The target is a DUF1330 domain-containing protein from Gammaproteobacteria.

Target sequence: MAAYVIFNYLQVFDEEKILDYRRQAHPTVGKYGGRVNVGPGEMLVLEGPASCFMIIAEFADVASARAWYESPEYQAARAIREQAAEVQVSIVPVRDR

Starting nanobody, numbered sequentially along the chain: QVQLQESGGGLVQPGGSLRLSCIASGRTDDIYTMGWFRQVPGKERTFVSGINLIRGKTYYVNSVKGRFTISRDRAKNTVYLQMNSLKPEDTAVYYCAARLVYERDKYWGQGTQVTVSS

In silico complex, binder last:
Amino acid sequence: MAAYVIFNYLQVFDEEKILDYRRQAHPTVGKYGGRVNVGPGEMLVLEGPASCFMIIAEFADVASARAWYESPEYQAARAIREQAAEVQVSIVPVRDR
Amino acid sequence: QVQLQESGGGLVQPGGSLRLSCIASGRTDDIYTMGWFRQVPGKERTFVSGINLIRGKTYYVNSVKGRFTISRDRAKNTVYLQMNSLKPEDTAVYYCAARLVYERDKYWGQGTQVTVSS
Repeated sequence: MAAYVIFNYLQVFDEEKILDYRRQAHPTVGKYGGRVNVGPGEMLVLEGPASCFMIIAEFADVASARAWYESPEYQAARAIREQAAEVQVSIVPVRDR
Repeated sequence: QVQLQESGGGLVQPGGSLRLSCIASGRTDDIYTMGWFRQVPGKERTFVSGINLIRGKTYYVNSVKGRFTISRDRAKNTVYLQMNSLKPEDTAVYYCAARLVYERDKYWGQGTQVTVSS
């Protein structure tokens, strides 16, 4: 049962640091069998609070997504963004499997 | 429809301190974040420090961490930047910025000059 990891960038403070974070984080996704399906780009907010953009990665299942998120490799990259942006990160299982 | 007014800039010697203030007026109930950016002539504005006014979380660029402190006065719609242990490389125009909950773009103040030199 596939799972999405959804990164909602609520506020970006330090854009250069976010670029650095993404460069370090992207390879870790593939190491855990994930793939980025939606990258940074224009997002049209139709209702509710504004945000900057979303990134969506797909993993084979919730367990793989959690293992990746908790991995030492990803957590090292995540530390780069801790003081650069406010990001809501969620794992959402894909139904219809 | 948010207006931001900075104050507190000036000339100070290396190792000195300054406290910047930014007073917000207008649609202040909708402000999500406030922060400070700085600009050196010929370069783009760069992030210094920010605060989420709803949750209270603070953010700092690495070069100011431990030296600068952002804080707020909830009653006065004001944020402060306490700048300690100032260095010549902190010399810049400092801009206050605010972002509203339902708007993507920031509102900016006019800037206040901070100069650190002997």

All structures here are computed, and each mutation's effect comes from comparing predicted interfaces rather than from measurement.

The first mutant, Gly50→Thr in the binder's CDR2, is predicted to destabilize the complex. Glycine only grazes target Phe13, whereas threonine rests against the ring. However, binder Thr33 loses its own contact with Phe13, and binder Arg99 its hydrogen bond to target Gln11. These losses may outweigh both the new contact and the closer packing gained by binder Tyr32. The starting sequence remains the working design.

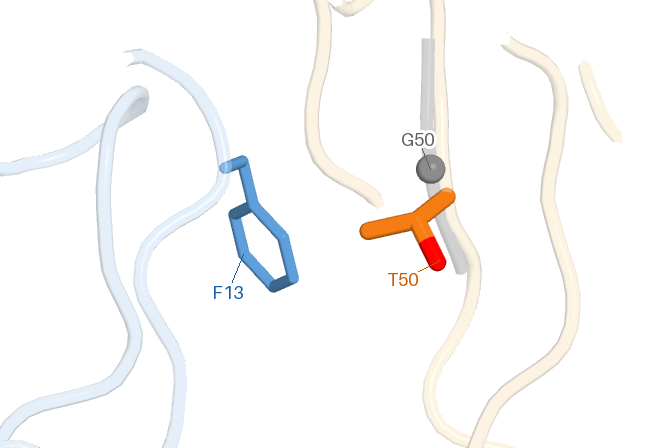
Gly50→Thr beside target Phe13, with the old side chain in gray, the new one in orange and target residues in blue. These views use one predicted model apiece and draw its polar contacts as dashes; a bond that most other predictions lack is treated as absent in the text.

Tyr59→Pro/Tyr102→Trp is strongly disfavored by the calculation. In the working design, Tyr59 of CDR2 lies against target Phe13 and Gln83, and Tyr102 of CDR3 covers the target loop at Gly48 and Pro49. The mutant cannot be placed reliably on the target. Proline could distort the backbone and tryptophan could be too bulky, but their effects cannot be separated.

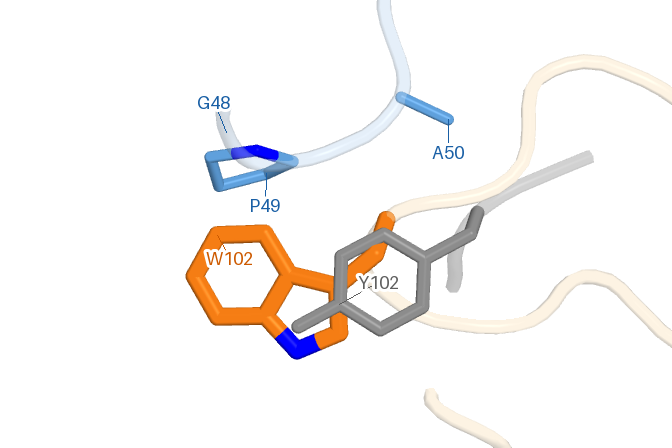
Tyr102→Trp with target Gly48, Pro49 and Ala50.

Thr33→Val/Tyr102→Leu is expected to reduce affinity sharply. Thr33, in CDR1, hydrogen-bonds to target Gln11 and touches both it and Phe13. Valine has the same shape without the hydroxyl, while leucine removes the flat ring that faces target Gly48 and Pro49. Either loss might matter, and the modelled complex is too uncertain to say which.

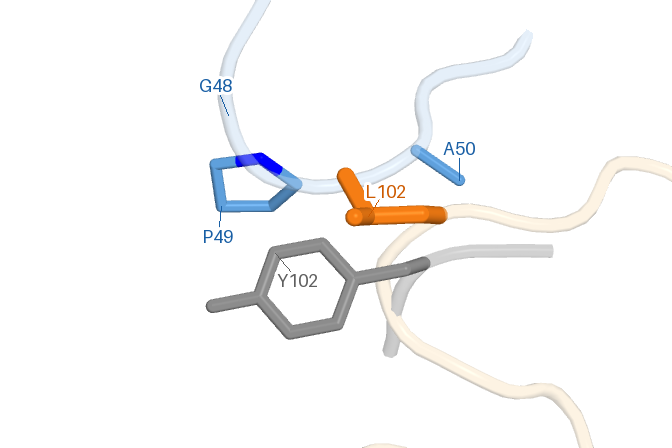
Tyr102→Leu with target Gly48, Pro49 and Ala50.

Thr33→His is predicted to be deleterious. Histidine can form hydrogen bonds, but its ring may not fit the space that threonine occupies between target Gln11 and Phe13. This is only an inference, since no dependable binding mode emerges.

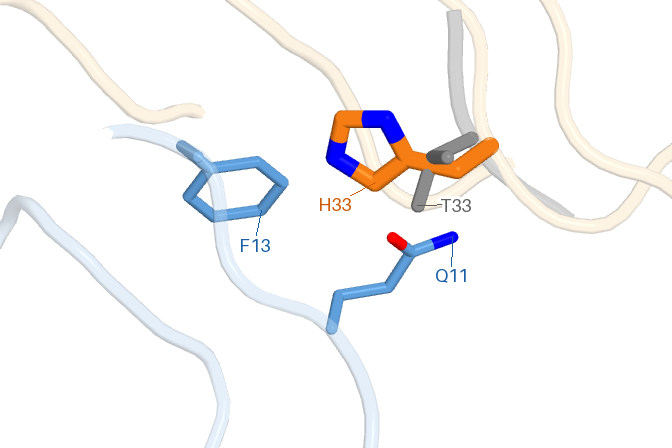
Thr33→His near target Gln11 and Phe13.

The calculation weighs heavily against Tyr59→Asn/Val101→Ile. Asparagine offers a small polar group where tyrosine presents a broad surface to target Phe13 and Gln83. Val101, in CDR3, touches target Pro49 and forms a backbone hydrogen bond with Ala50, and isoleucine enlarges it only modestly. The mutant's position is uncertain, and this pair alone cannot show which change is responsible.

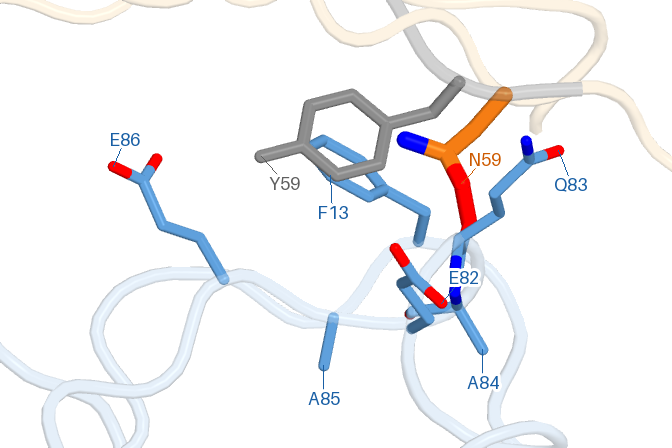
Tyr59→Asn with target Phe13 and the stretch from Glu82 to Glu86.

Arg99→Tyr is predicted to weaken binding greatly. This CDR3 arginine lies along target Gln11 and hydrogen-bonds both to that residue and to the backbone of Leu10. A rigid phenol probably cannot reproduce the reach and multiple donors of arginine, although the model gives no trustworthy arrangement in which to check this.

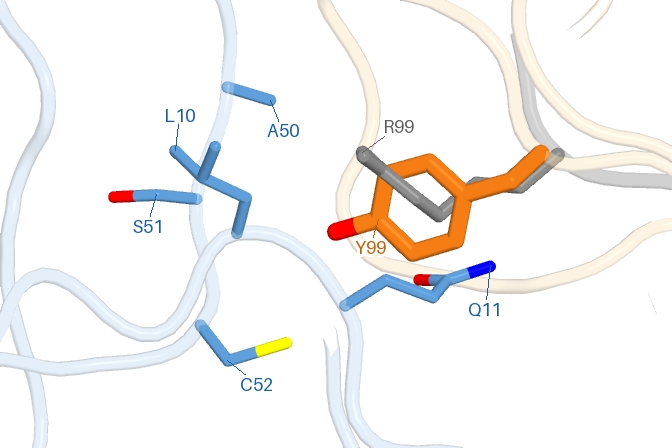
Arg99→Tyr with target Leu10, Gln11 and Ala50 to Cys52.

A large destabilization is predicted for Thr33→Ser/Asn52→Ser. Serine keeps the hydroxyl at position 33 but drops the methyl group, which may help it fit against target Gln11 and Phe13. In CDR2, the shorter side chain may fall short of target Glu86, the hydrogen-bond partner of Asn52. Again the docking is unreliable, and the starting sequence is still the working design.

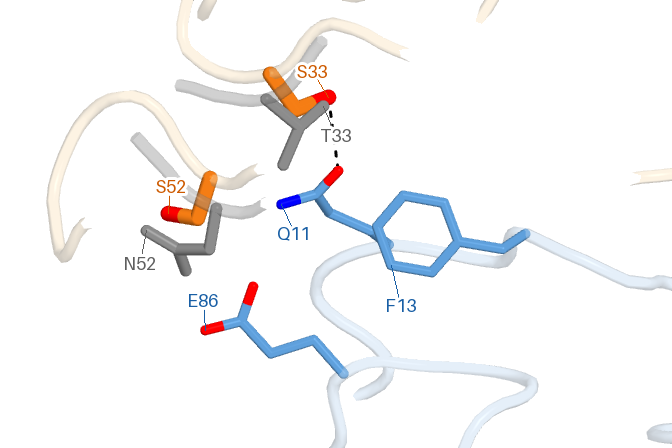
Thr33→Ser/Asn52→Ser with target Gln11, Phe13 and Glu86.

Val101→Ile on its own is predicted to stabilize the complex and becomes the working design. Isoleucine keeps both the contact with target Pro49 and the backbone hydrogen bond to Ala50. No new partner appears, so the extra carbon may simply cover the proline ring better. The result also points to Tyr59→Asn as the likely liability in the earlier pair.

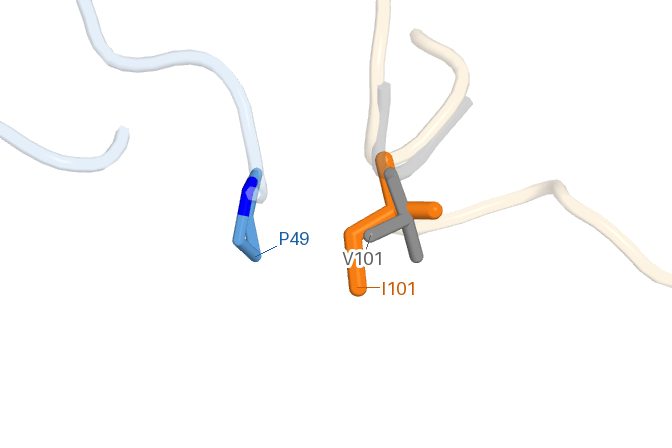
Val101→Ile against target Pro49.

Asn52→Val/Lys106→Trp is expected to enhance affinity, and both mutations are carried forward. Valine gives up the hydrogen bond to target Glu86 and only brushes that residue and Gln11. In CDR3, Lys106 is at the fringe of target Gln11 and Val12, whereas tryptophan settles against Phe13.

Elsewhere in the binder, Tyr32 gains packing with target Gln11 and Glu86, and Arg104 hydrogen-bonds to the backbone of target Ser51. Binder Phe47 loses contact with target Asp14, and binder Arg55 loses its salt bridge to Glu86. Covering Phe13 with an indole is a plausible source of the gain, but neither mutation is tested alone.

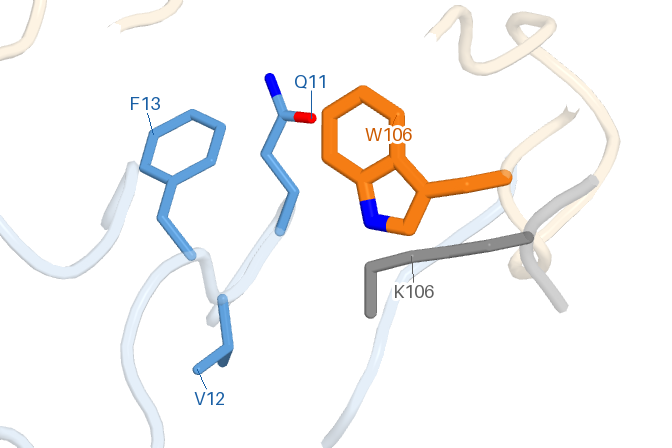
Lys106→Trp with target Gln11, Val12 and Phe13.

Tyr32→Ser/Ile101→Val is predicted to be highly deleterious. Tyr32, in CDR1, spans target Gln11 and Glu86 and hydrogen-bonds to the glutamate, while serine makes no lasting contact. Valine retains the interactions with target Pro49 and Ala50, though it undoes an earlier gain. The salt bridge from binder Arg55 to Glu86 returns, apparently without compensating.

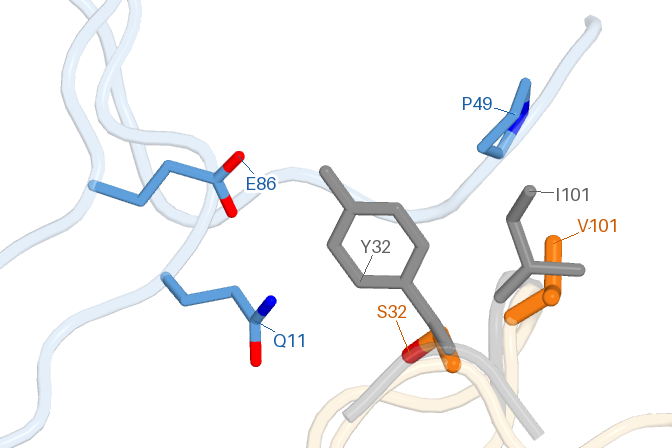
Tyr32→Ser/Ile101→Val with target Gln11, Pro49 and Glu86.

Tyr32→Ile alone is also expected to lower affinity substantially. Isoleucine fails to engage target Gln11 or Glu86, so changing this tyrosine is enough for a large penalty, even with the binder's Arg55 salt bridge and Phe47 contact with target Asp14 restored. The site seems to need the length and polar tip of tyrosine, and hydrophobic bulk is no substitute.

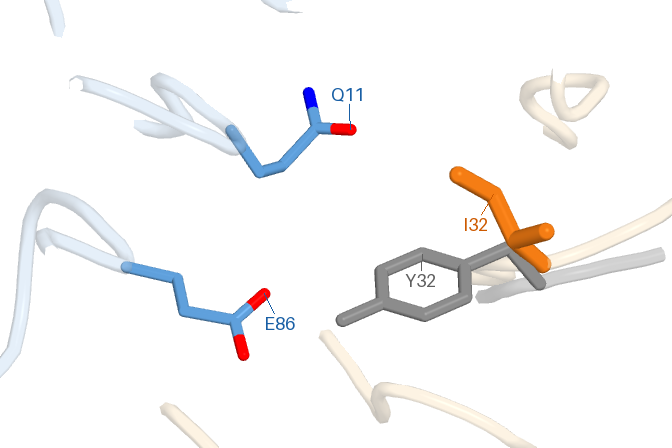
Tyr32→Ile with target Gln11 and Glu86.

With Ile101→Ala, predicted binding weakens. The hydrogen bond to target Ala50 survives, as it uses only backbone atoms, but the contact with Pro49 disappears. Isoleucine thus outranks both valine and alanine, consistent with a site that rewards nonpolar surface against the proline.

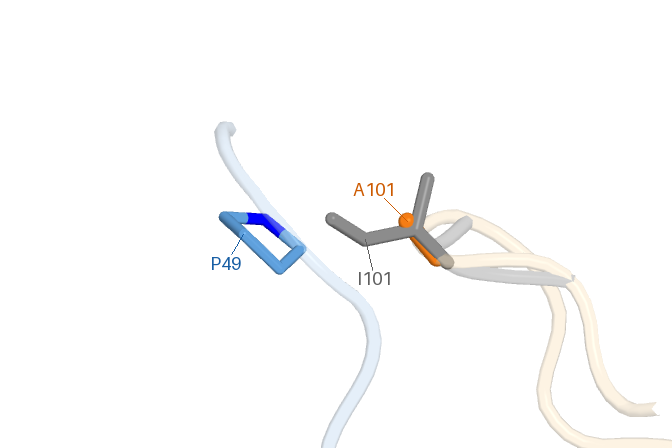
Ile101→Ala beside target Pro49.

Tyr102→Phe is disfavored by the calculation. The ring still sits over target Gly48 and Pro49, and the missing hydroxyl has no evident hydrogen-bond partner, so local contacts do not explain the result. The cost may be indirect, as binder Tyr32 loses its packing with target Gln11 and Glu86, although binder Phe47, Arg55 and Trp106 all gain contacts.

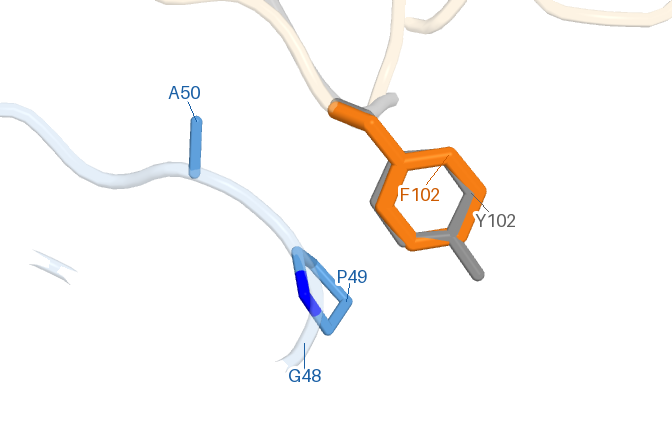
Tyr102→Phe with target Gly48, Pro49 and Ala50.

Tyr59→Val is predicted to be neutral and is not kept. Valine still meets target Phe13 and Gln83, though no longer Glu86. Binder Tyr32 trades its interactions with Gln11 and Glu86 for a contact with target Leu10, while binder Val52 reaches Phe13 and Phe47 regains Asp14. These shifts may balance out. Position 59 appears to need nonpolar packing more than a ring, which fits the poor showing of the asparagine mutant, while proline may carry its own backbone penalty.

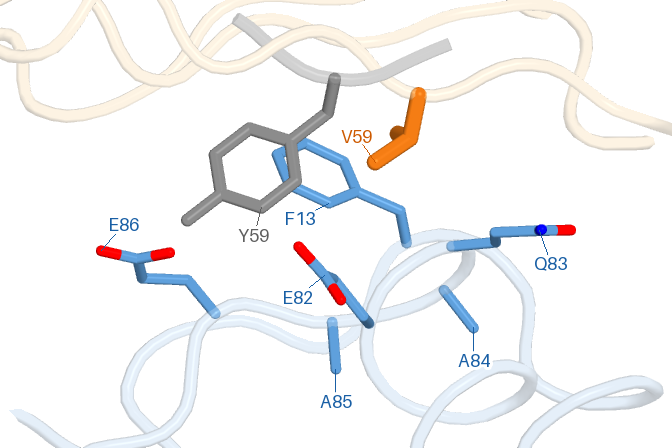
Tyr59→Val with target Phe13 and the stretch from Glu82 to Glu86.

Gly50→Thr, now made on the current working design, is predicted to be beneficial and is carried forward. Threonine again supplies a contact with target Phe13 that glycine lacks, and framework Phe47 regains target Asp14. This time binder Arg99 keeps its hydrogen bond to target Gln11. The opposite outcome from the first mutant suggests that the extra bulk suits the interface only after one or more of the changes at binder positions 52, 101 and 106.

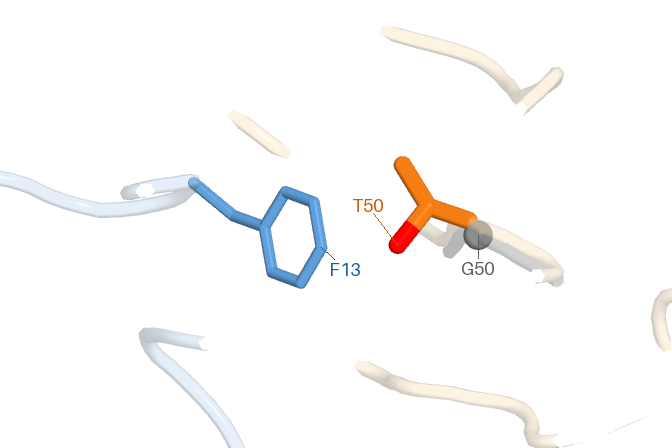
Gly50→Thr next to target Phe13.

Tyr102→Ile/Arg104→Ser is predicted to destabilize the complex severely. Isoleucine loses the contacts with target Gly48 and Pro49, and serine loses the hydrogen bonds that Arg104 makes to the backbone of target Met43 and Ser51. Both new residues merely skim Ala50. CDR3 gives up much of its hold on these target loops, though the cost cannot be divided between the mutations.

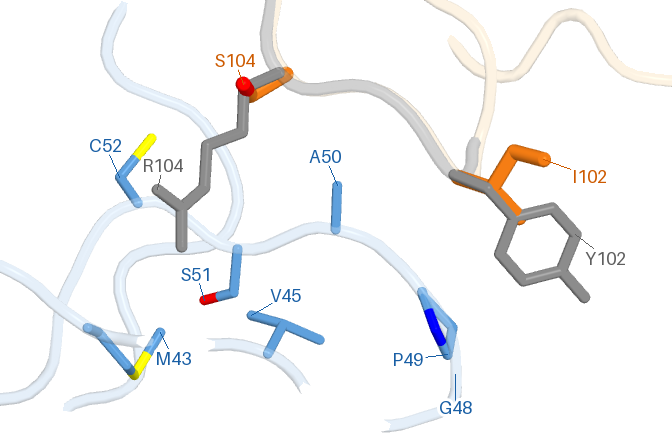
Tyr102→Ile/Arg104→Ser with target Met43, Val45 and the stretch from Gly48 to Cys52.

Tyr32→Asn/Arg104→Tyr is expected to reduce affinity. Asparagine loses target Glu86 and only just reaches Gln11. Tyrosine at 104 lies against target Ala50 and Ser51 but does not replace the arginine's hydrogen bonds to the backbone. That packing might soften the loss, although neither change is isolated here.

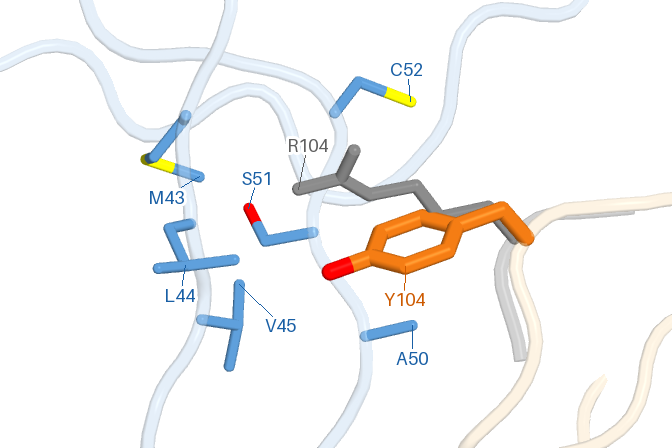
Arg104→Tyr with target Met43 to Val45 and Ala50 to Cys52.

Arg99→Lys is predicted to weaken binding. Lysine preserves the positive charge and still lies along target Gln11, but the hydrogen bond to it is gone. Together with the tyrosine mutant, this suggests that the position depends on the reach and geometry of the guanidinium group, which charge alone cannot replace.

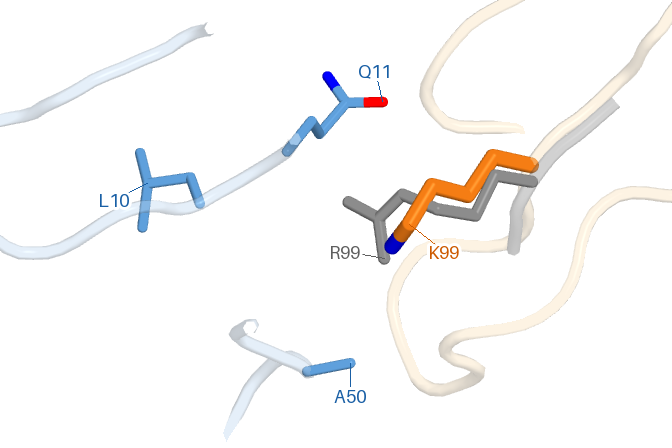
Arg99→Lys with target Leu10, Gln11 and Ala50.

The best design carries Gly50→Thr/Asn52→Val/Val101→Ile/Lys106→Trp. It has a confidently modelled interface and is predicted to bind much more strongly than the starting nanobody.

Final sequence: QVQLQESGGGLVQPGGSLRLSCIASGRTDDIYTMGWFRQVPGKERTFVSTIVLIRGKTYYVNSVKGRFTISRDRAKNTVYLQMNSLKPEDTAVYYCAARLIYERDWYWGQGTQVTVSS

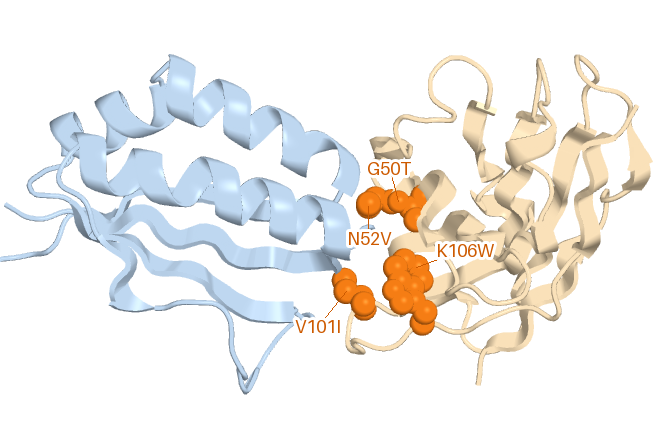
The final complex, with the target in pale blue, the binder in pale orange and the side chains that differ from the start as orange spheres.

The predictions favor a binder that surrounds target Phe13 with nonpolar surface, here from Phe47, Thr50, Tyr59 and Trp106. Valine can stand in at position 59, and threonine at 50 helps only in the later background. Target Gln11 and Glu86 call for well-placed polar groups: binder Thr33 and Arg99 hydrogen-bond to the glutamine, and Tyr32 lies across both residues while bonding to the glutamate. Nearby, the backbone of binder Tyr60 hydrogen-bonds to target Gln83.

Along the target loop from Gly48 to Ser51, the calculation prefers isoleucine at binder position 101, with its side chain against Pro49 and its backbone paired with Ala50. It also favors keeping tyrosine at 102 and arginine at 104, which reaches the backbone of target Met43 and Ser51.

The changes to avoid, on these predictions, are shortening binder Tyr32 or Ile101, putting a bulky ring at 33 or a small polar residue at 59, and replacing Arg99 or Tyr102, even conservatively. The salt bridge from binder Arg55 to target Glu86 is a poor guide, since it reappears in several mutants that are predicted to bind more weakly.